Side-chain swaps in a nanobody directed at an archaeal CRM domain

An aspartate projects from a helix of the target, an archaeal CRM domain-containing protein, placing a negative charge among small polar and aliphatic side chains. The binder modelled against this surface is a nanobody of 125 residues. All structures and binding effects described here are predictions, not measurements, and may be mistaken.

Target sequence: MMKAPLHIIKYAKNRDLLVSLRIGKEGVTDSLIKELDAQLRSKNIIKLKANKQILASSEQRNTVFLDLANSTNSSLIFQRGNVAVYWRPK

Starting nanobody: QVQLQESGGGLVQPGGSLRLSCAASGLVDSIYAIGWFRQAPGKEREFVAMIRWYGTRTDYADSVKGRFTISRDNGKNTVYLQMDSLKPEDTAVYYCAAQVVVTVGGYLQISPFSWGQGTQVTVSS

The predicted pose of the binder on its target:
């Protein structure tokens, strides 16, 4: 896992970083992966939220969020509850 | 820990088909991927196929592409390996294998493989 610079980590925790992608009831799909990849090409840092009804356990959330990082060659640099922040340097 | 139970092995003629099943239990919410490896007598264990648990991505060894299909039952914690056009070279013990996500030192990591006990597939020569 590539370690993000401190300013990236601070931005990842910033309340002003808006959710731009959500995981729906279908879970991790090819279209979700393609969309996250496209957004990461554009902005480097992407905040994602899973609806609470979909990922009921912390184990399931951890697994899905790590799978997304690996599937997009990005780093999961922040996670709290149903929220995850991904970083991919250009 | 995740526990894995294989079934479906047997004896089949060349050109025939078999379907292997792998039932997962225990820490199923943490499963990252489940797949199959095989080991023929006197050979090293080799990768066959893998499916991600929460996605649709699959991966296959070149030697089985187009003949084997890995799939998952949506209602069960079970992975299947459909083996078509079987050849004598496919004779091996087939092992179900799984990786889970674990927390080590505060970081999420993918575990080493957990293994089932294996099921014998024999393709008669």
């Amino acid at each position: 896992m590539m370690k993000a610079p401190l300013h990236i980590i601070k931005y990842a925790k910033n309340r002003d970083l808006l959710v731009s992608l959500r995981i729906g009831k279908e879970g991790v799909t090819d279209s979700l992966i393609k969309e996250l990849d496209a957004q990461l090409r554009s902005k480097n840092i992407i905040k994602l939220k899973a609806n609470k009804q979909i990922l009921a356990s912390s184990e399931q959330r951890n697994t899905v969020f790590l799978d997304l990082a690996n599937s997009t060659n990005s780093s999961l640099i922040f996670q709290r509850g149903n929220v995850a922040v991904y970083w991919r340097p250009k | 820990q995740v526990q894995l139970q294989e079934s479906g092995g047997g004896l089949v003629q060349p050109g025939g088909s078999l379907r292997l099943s792998c039932a997962a239990s225990g820490l199923v919410d943490s499963i990252y991927a489940i797949g199959w490896f095989r080991q023929a007598p006197g050979k090293e264990r080799e990768f066959v196929a893998m499916i991600r648990w929460y996605g649709t991505r699959t991966d296959y060894a070149d030697s089985v592409k187009g003949r084997f299909t890995i799939s998952r039952d949506n209602g069960k914690n079970t992975v299947y390996l459909q083996m078509d056009s079987l050849k004598p070279e496919d004779t091996a013990v087939y092992y179900c294998a799984a990786q889970v996500v674990v927390t080590v030192g505060g970081y999420l990591q993918i575990s080493p493989f957990s293994w089932g006990q294996g099921t014998q597939v024999t393709v008669s020569s």

Numbering runs sequentially along each chain and follows no antibody scheme. At the outset, the binder's CDR1 reaches target Ser57 and Gln60 through Asp29, and target Asp67 and Asn70 through Tyr32. In CDR2, Arg52 pairs with Asp67 and Tyr54 lies along the same helix, while Val101 and Leu108 of CDR3 meet it around Asn62 and Leu66. Each variant is made from the incumbent, the best design so far, and compared with it. All swaps are in the binder.

The first variant, Q109N, shortens a CDR3 glutamine that only grazes target Leu66. Computed binding goes down. The asparagine still grazes Leu66 and binder Ile110 settles against that leucine, but binder Asp29 stops resting on target Gln60. The local contacts offer no clear explanation.

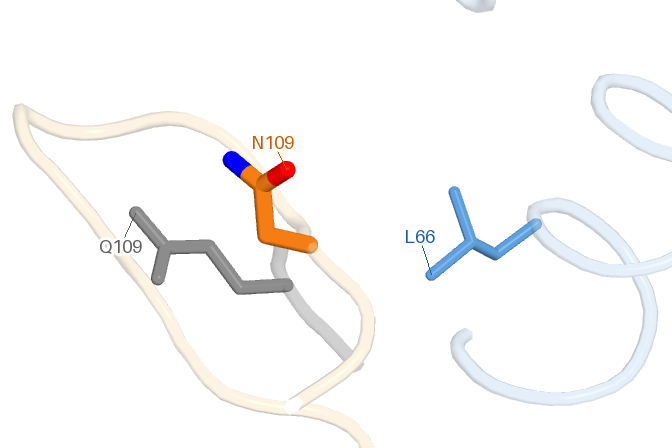
Q109N beside target Leu66, with the old side chain in gray, the new one in orange and target residues in blue. These views use one predicted model apiece and draw its polar contacts as dashes; a bond that most other predictions lack is treated as absent in the text.

L108I alters the CDR3 leucine that lies against target Asn62 and Leu66. The variant underperforms in silico, and the model cannot place it with confidence. Isoleucine is just as hydrophobic but branches nearer the backbone, so shape may matter here.

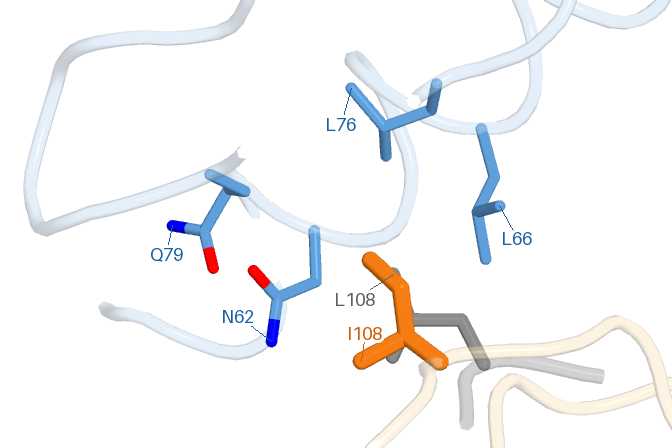
L108I with target Asn62, Leu66, Leu76 and Gln79.

L108Q puts an amide in place of the same leucine. This is a poorer predicted binder, again without a reliable pose. Loss of nonpolar contact with target Leu66 is a plausible cause, though no new contacts can be read.

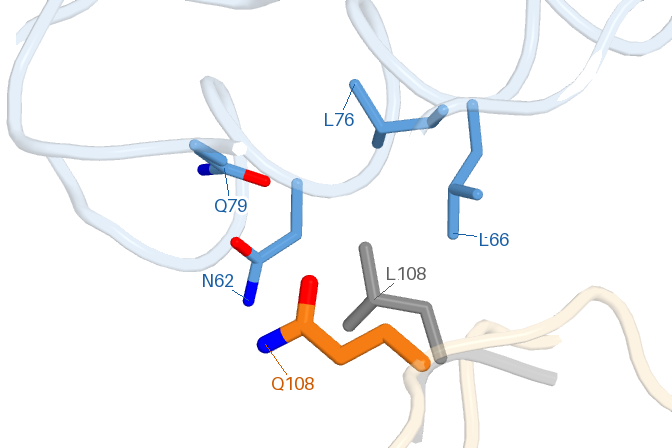
L108Q with target Asn62, Leu66, Leu76 and Gln79.

A33S adds a hydroxyl to a CDR1 alanine that has no persistent contact with the target. The variant comes out ahead in the prediction and becomes the incumbent. The serine makes no lasting contact either, so any benefit is presumably indirect, perhaps through the conformation of the loop.

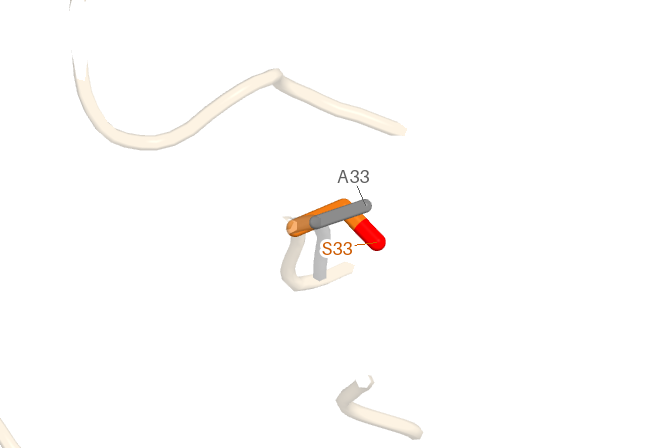
A33S, with no target residue near enough to be drawn.

Y54H and G55A come together in CDR2, where the tyrosine covers target Gln60, Thr63 and Val64 and the glycine brushes target Val28. Computed binding falls. His54 hydrogen-bonds to Thr63 and keeps Val64 but gives up Gln60, Ala55 leans on Val28, and binder Leu108 loses target Leu66. The smaller ring may cover the helix less well, although the swaps cannot be separated.

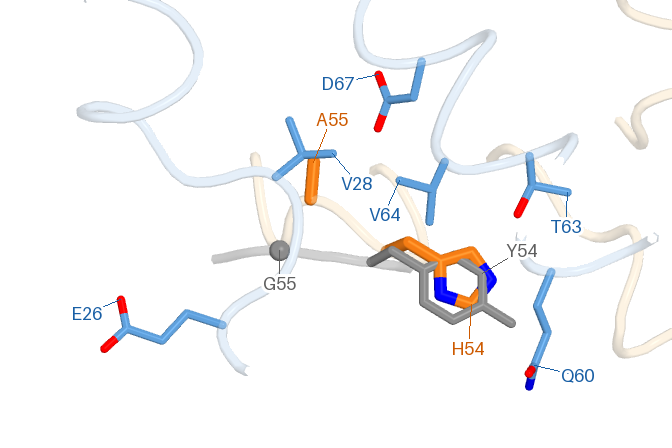
Y54H and G55A with target Glu26, Val28, Gln60, Thr63, Val64 and Asp67.

The next variant combines Y32W, at the CDR1 tyrosine resting on target Asp67, with Y54F, at the tyrosine over Gln60, Thr63 and Val64. It comes out behind in the prediction. Trp32 spreads across Leu66, Asp67 and Asn70, Phe54 retains the old contacts, and binder Arg52 gains a hydrogen bond to Asn70. Both swaps remove a hydroxyl, which may cost more than the wider contact returns.

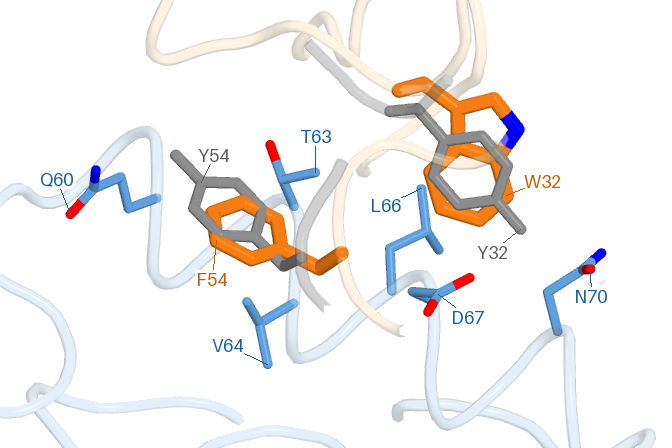
Y32W and Y54F with target Gln60, Thr63, Val64, Leu66, Asp67 and Asn70.

R57I is paired with L108Q. In the incumbent, Arg57 of CDR2 touches target Ile33, forms a salt bridge with Asp67 and hydrogen-bonds to Ser71, while Leu108 meets Asn62 and Leu66. Predicted binding is about level, and the incumbent stays. Ile57 lies against target Val28, Thr29, Asp30 and Ile33, binder residues 54 and 56 make backbone hydrogen bonds with Val28, and Gln108 hydrogen-bonds to Asn62. Since L108Q alone was unfavorable earlier, the new CDR2 contacts may be compensating.

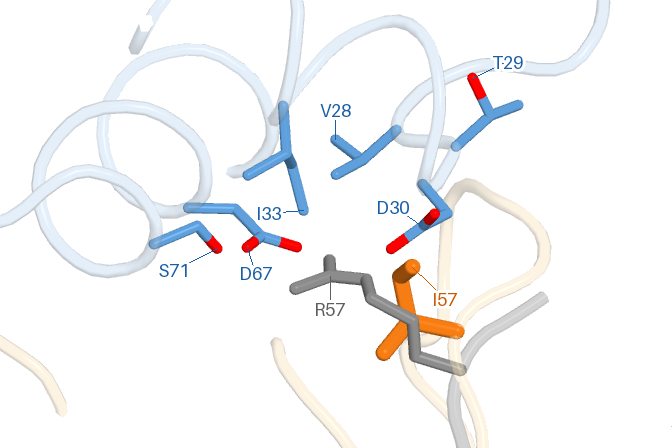
R57I with target Val28, Thr29, Asp30, Ile33, Asp67 and Ser71.

V101R introduces a long, charged side chain where a CDR3 valine sits against target Thr63 and Leu66. The result is a poorer predicted binder. Arg101 reaches Glu59, Asn62 and Leu66 and hydrogen-bonds to Thr63, but binder Asp29 loses its hold on Ser57 and Gln60. The added bulk seems to disturb the neighboring CDR1.

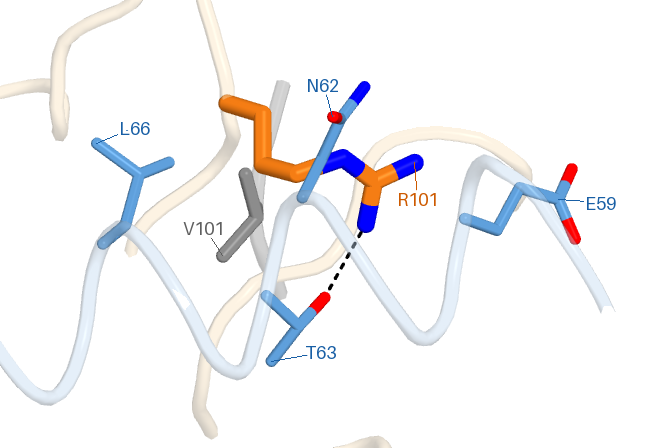
V101R with target Glu59, Asn62, Thr63 and Leu66.

V28I and Q109E change a CDR1 valine with no stable target contact and the glutamine at the edge of target Leu66. Computed binding goes up, and both swaps are carried forward. Neither new side chain adds a contact, but binder Asp29 gains a backbone hydrogen bond to target Thr63 and binder Arg52 lies closer against Asp67. Better seating of the loops is possible, with neither swap individually credited.

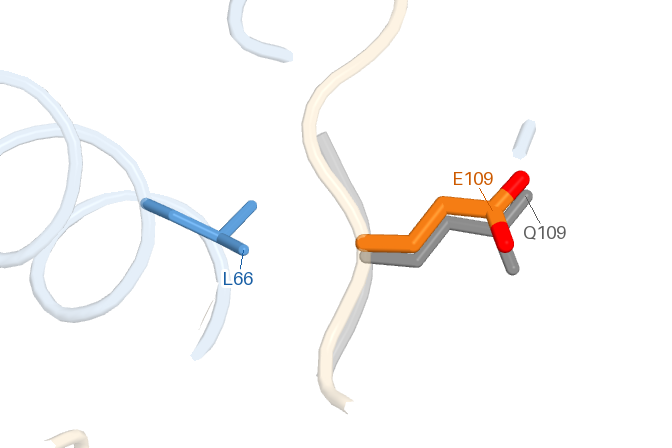
Q109E beside target Leu66.

E109Q restores the glutamine and I110P alters its neighbor; the outgoing residues both skim target Leu66, and the isoleucine also skims Asn70. The prediction is essentially unchanged, so neither swap is kept. Pro110 and binder Tyr32 now rest on Leu66, and binder Thr56 hydrogen-bonds to target Asp30, while binder Asp29 loses a hydrogen bond to Gln60. Gains and losses may cancel.

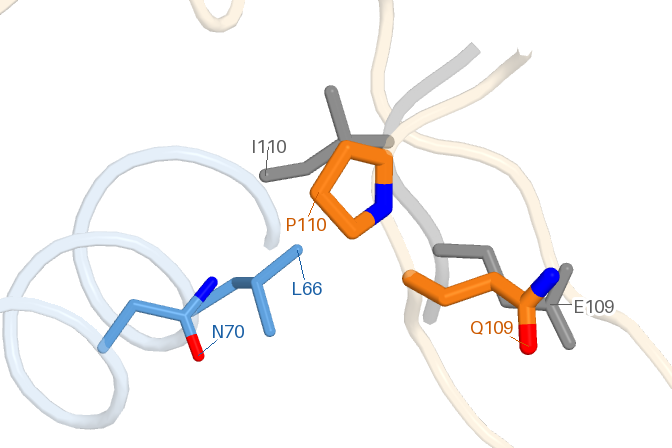
E109Q and I110P with target Leu66 and Asn70.

Y54F, now alone, removes only the hydroxyl from the ring over target Gln60, Thr63 and Val64. Computed binding drops sharply. Phenylalanine touches the same residues, so the contacts do not account for the loss. The hydroxyl appears to matter even though no hydrogen bond is identified for it.

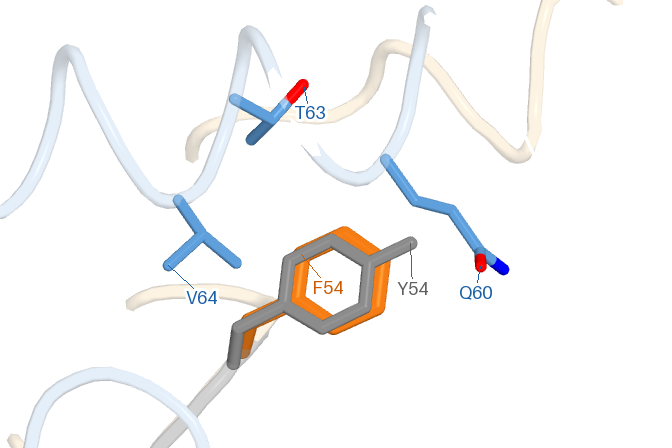
Y54F with target Gln60, Thr63 and Val64.

Y54L replaces that same ring with an aliphatic side chain. The variant underperforms by a wide margin in silico. Leucine keeps only target Thr63, leaving Gln60 and Val64. Taken with the histidine and phenylalanine variants, this suggests that the position needs both the reach of the ring and its polar tip.

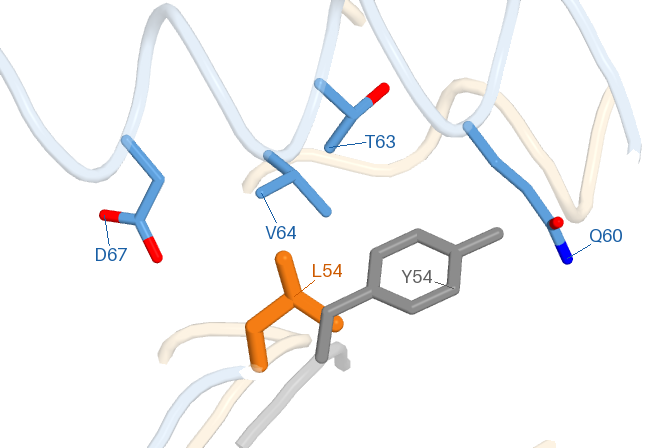
Y54L with target Gln60, Thr63, Val64 and Asp67.

Y32T shrinks the tyrosine that lies on target Asp67 and hydrogen-bonds to Asn70. This design falls far behind in the prediction. Thr32 hydrogen-bonds to Asp67 but no longer reaches Asn70, binder Arg52 sits less closely on Asp67, and CDR2 gains contacts with target Val28. A short hydroxyl-bearing side chain apparently cannot span the helix as tyrosine does.

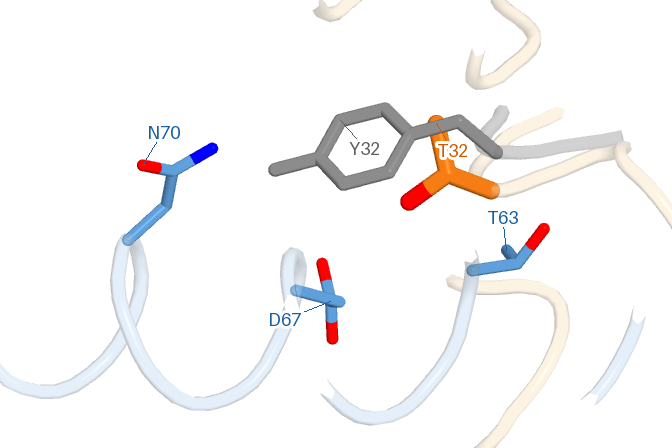
Y32T with target Thr63, Asp67 and Asn70.

I110N makes a polar residue of the isoleucine that lightly touches target Leu66 and Asn70. Computed binding declines. Asn110 hydrogen-bonds to Asn70, and binder Tyr32 gains contact with Leu66. A hydrogen bond at the rim may not repay the loss of a nonpolar side chain, a character that proline preserved.

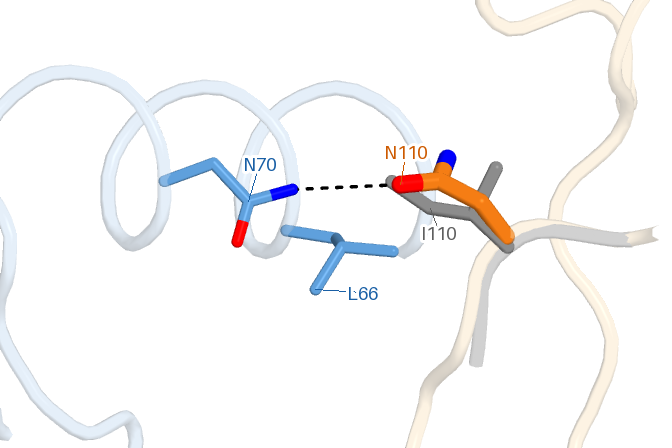
I110N with target Leu66 and Asn70.

D29Q and I31L both fall in CDR1. The aspartate hydrogen-bonds to target Ser57 and Gln60, and through backbone to Thr63, despite the like charge of nearby Glu59; the isoleucine just brushes Thr63. The pair gives a much poorer predicted binder. Gln29 merely rests on Glu59, Leu31 still brushes Thr63, and binder Tyr54 loses Val64. The broken hydrogen-bond network is the likelier cause, though D29Q is not tested alone.

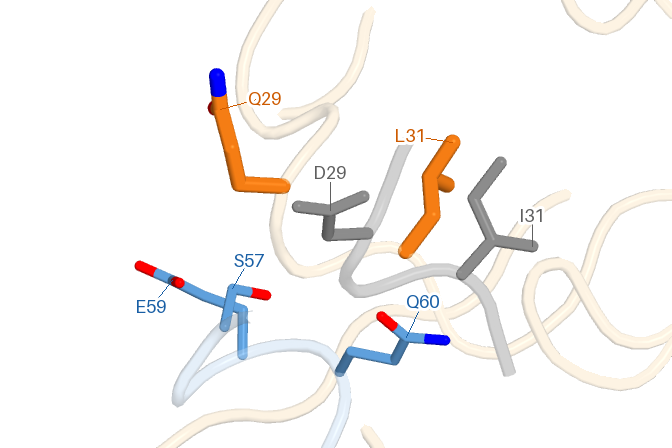
D29Q and I31L with target Ser57, Glu59 and Gln60.

T56S removes a methyl group from a CDR2 threonine in marginal contact with target Val28 and Thr29. The variant outperforms the incumbent in silico and replaces it. Ser56 has no persistent target contact, and binder Arg52 lies less closely on Asp67 while keeping its salt bridge. The contacts leave the gain unexplained.

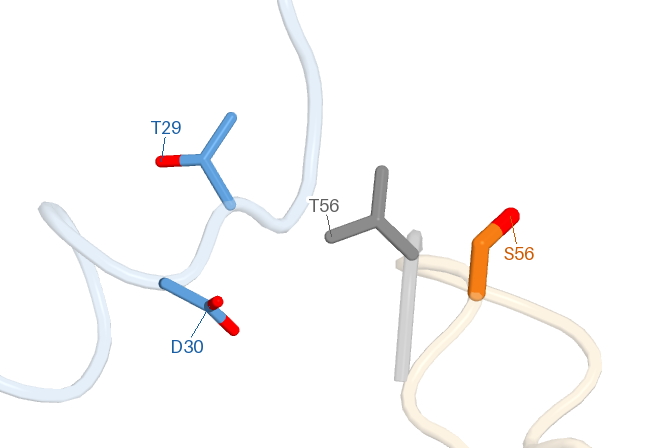
T56S with target Thr29 and Asp30.

R52H shortens the arginine that forms a salt bridge with target Asp67 and a hydrogen bond with Ser71. Computed binding goes down steeply. His52 hardly reaches Asp67, binder Tyr32 loses its bond to Asn70, and CDR2 picks up contacts with target Val28. Histidine, shorter and mostly neutral, probably cannot supply the charge at the required distance.

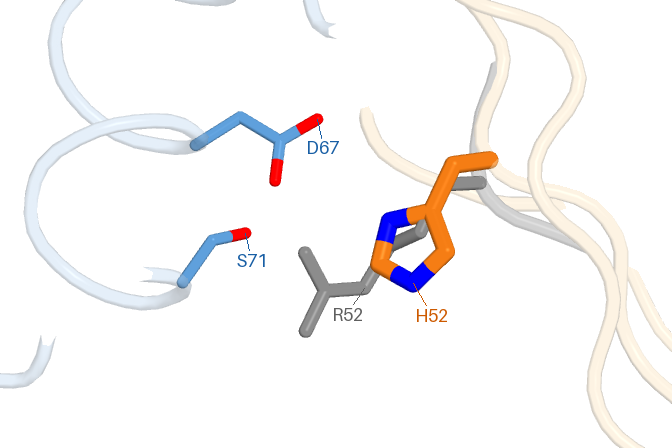
R52H with target Asp67 and Ser71.

S33R and R57S change a serine without steady target contact and the arginine that engages target Ile33, Asp67 and Ser71. The variant comes out behind in the prediction. Arg33 finds no target partner, Ser57 only grazes Asp30, and binder Tyr32 loses its bond to Asn70. Unlike isoleucine, serine offers little in exchange for the salt bridge, but Arg33 may share the responsibility.

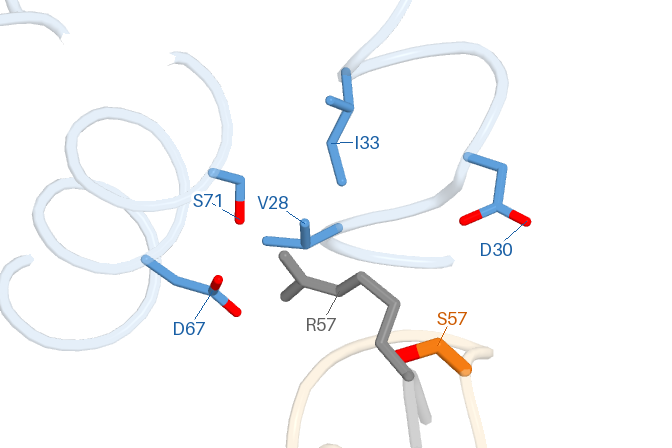
R57S with target Val28, Asp30, Ile33, Asp67 and Ser71.

The best design overall therefore carries V28I, A33S, T56S and Q109E. It is a far better predicted binder than the starting nanobody, and its interface is modelled with confidence.

Final nanobody: QVQLQESGGGLVQPGGSLRLSCAASGLIDSIYSIGWFRQAPGKEREFVAMIRWYGSRTDYADSVKGRFTISRDNGKNTVYLQMDSLKPEDTAVYYCAAQVVVTVGGYLEISPFSWGQGTQVTVSS

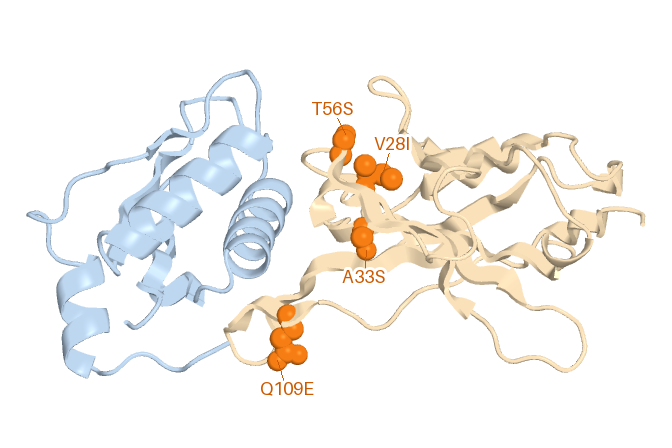
The final complex, with the target in pale blue, the binder in pale orange and side chains that differ from the start as orange spheres.

For this target, the predictions favor preserving the central contacts and making conservative swaps around them. Target Asp67 and Ser71 are best met by a long, positive arginine at binder position 52. Arg57 joins it, although isoleucine there is tolerated alongside L108Q. Tyrosine is preferred at 32, spanning target Asp67 and Asn70, and at 54, over Gln60, Thr63 and Val64. Aspartate at 29 appears to suit the polar patch around target Ser57 and Gln60, while the surface around Leu66 favors nonpolar side chains, namely Val101, Leu108 and, at the rim, Ile110. The predictions argue against shrinking either tyrosine or Arg52, removing the Tyr54 hydroxyl, putting arginine at 101 or isoleucine at 108, and assuming that an added contact will by itself improve the design.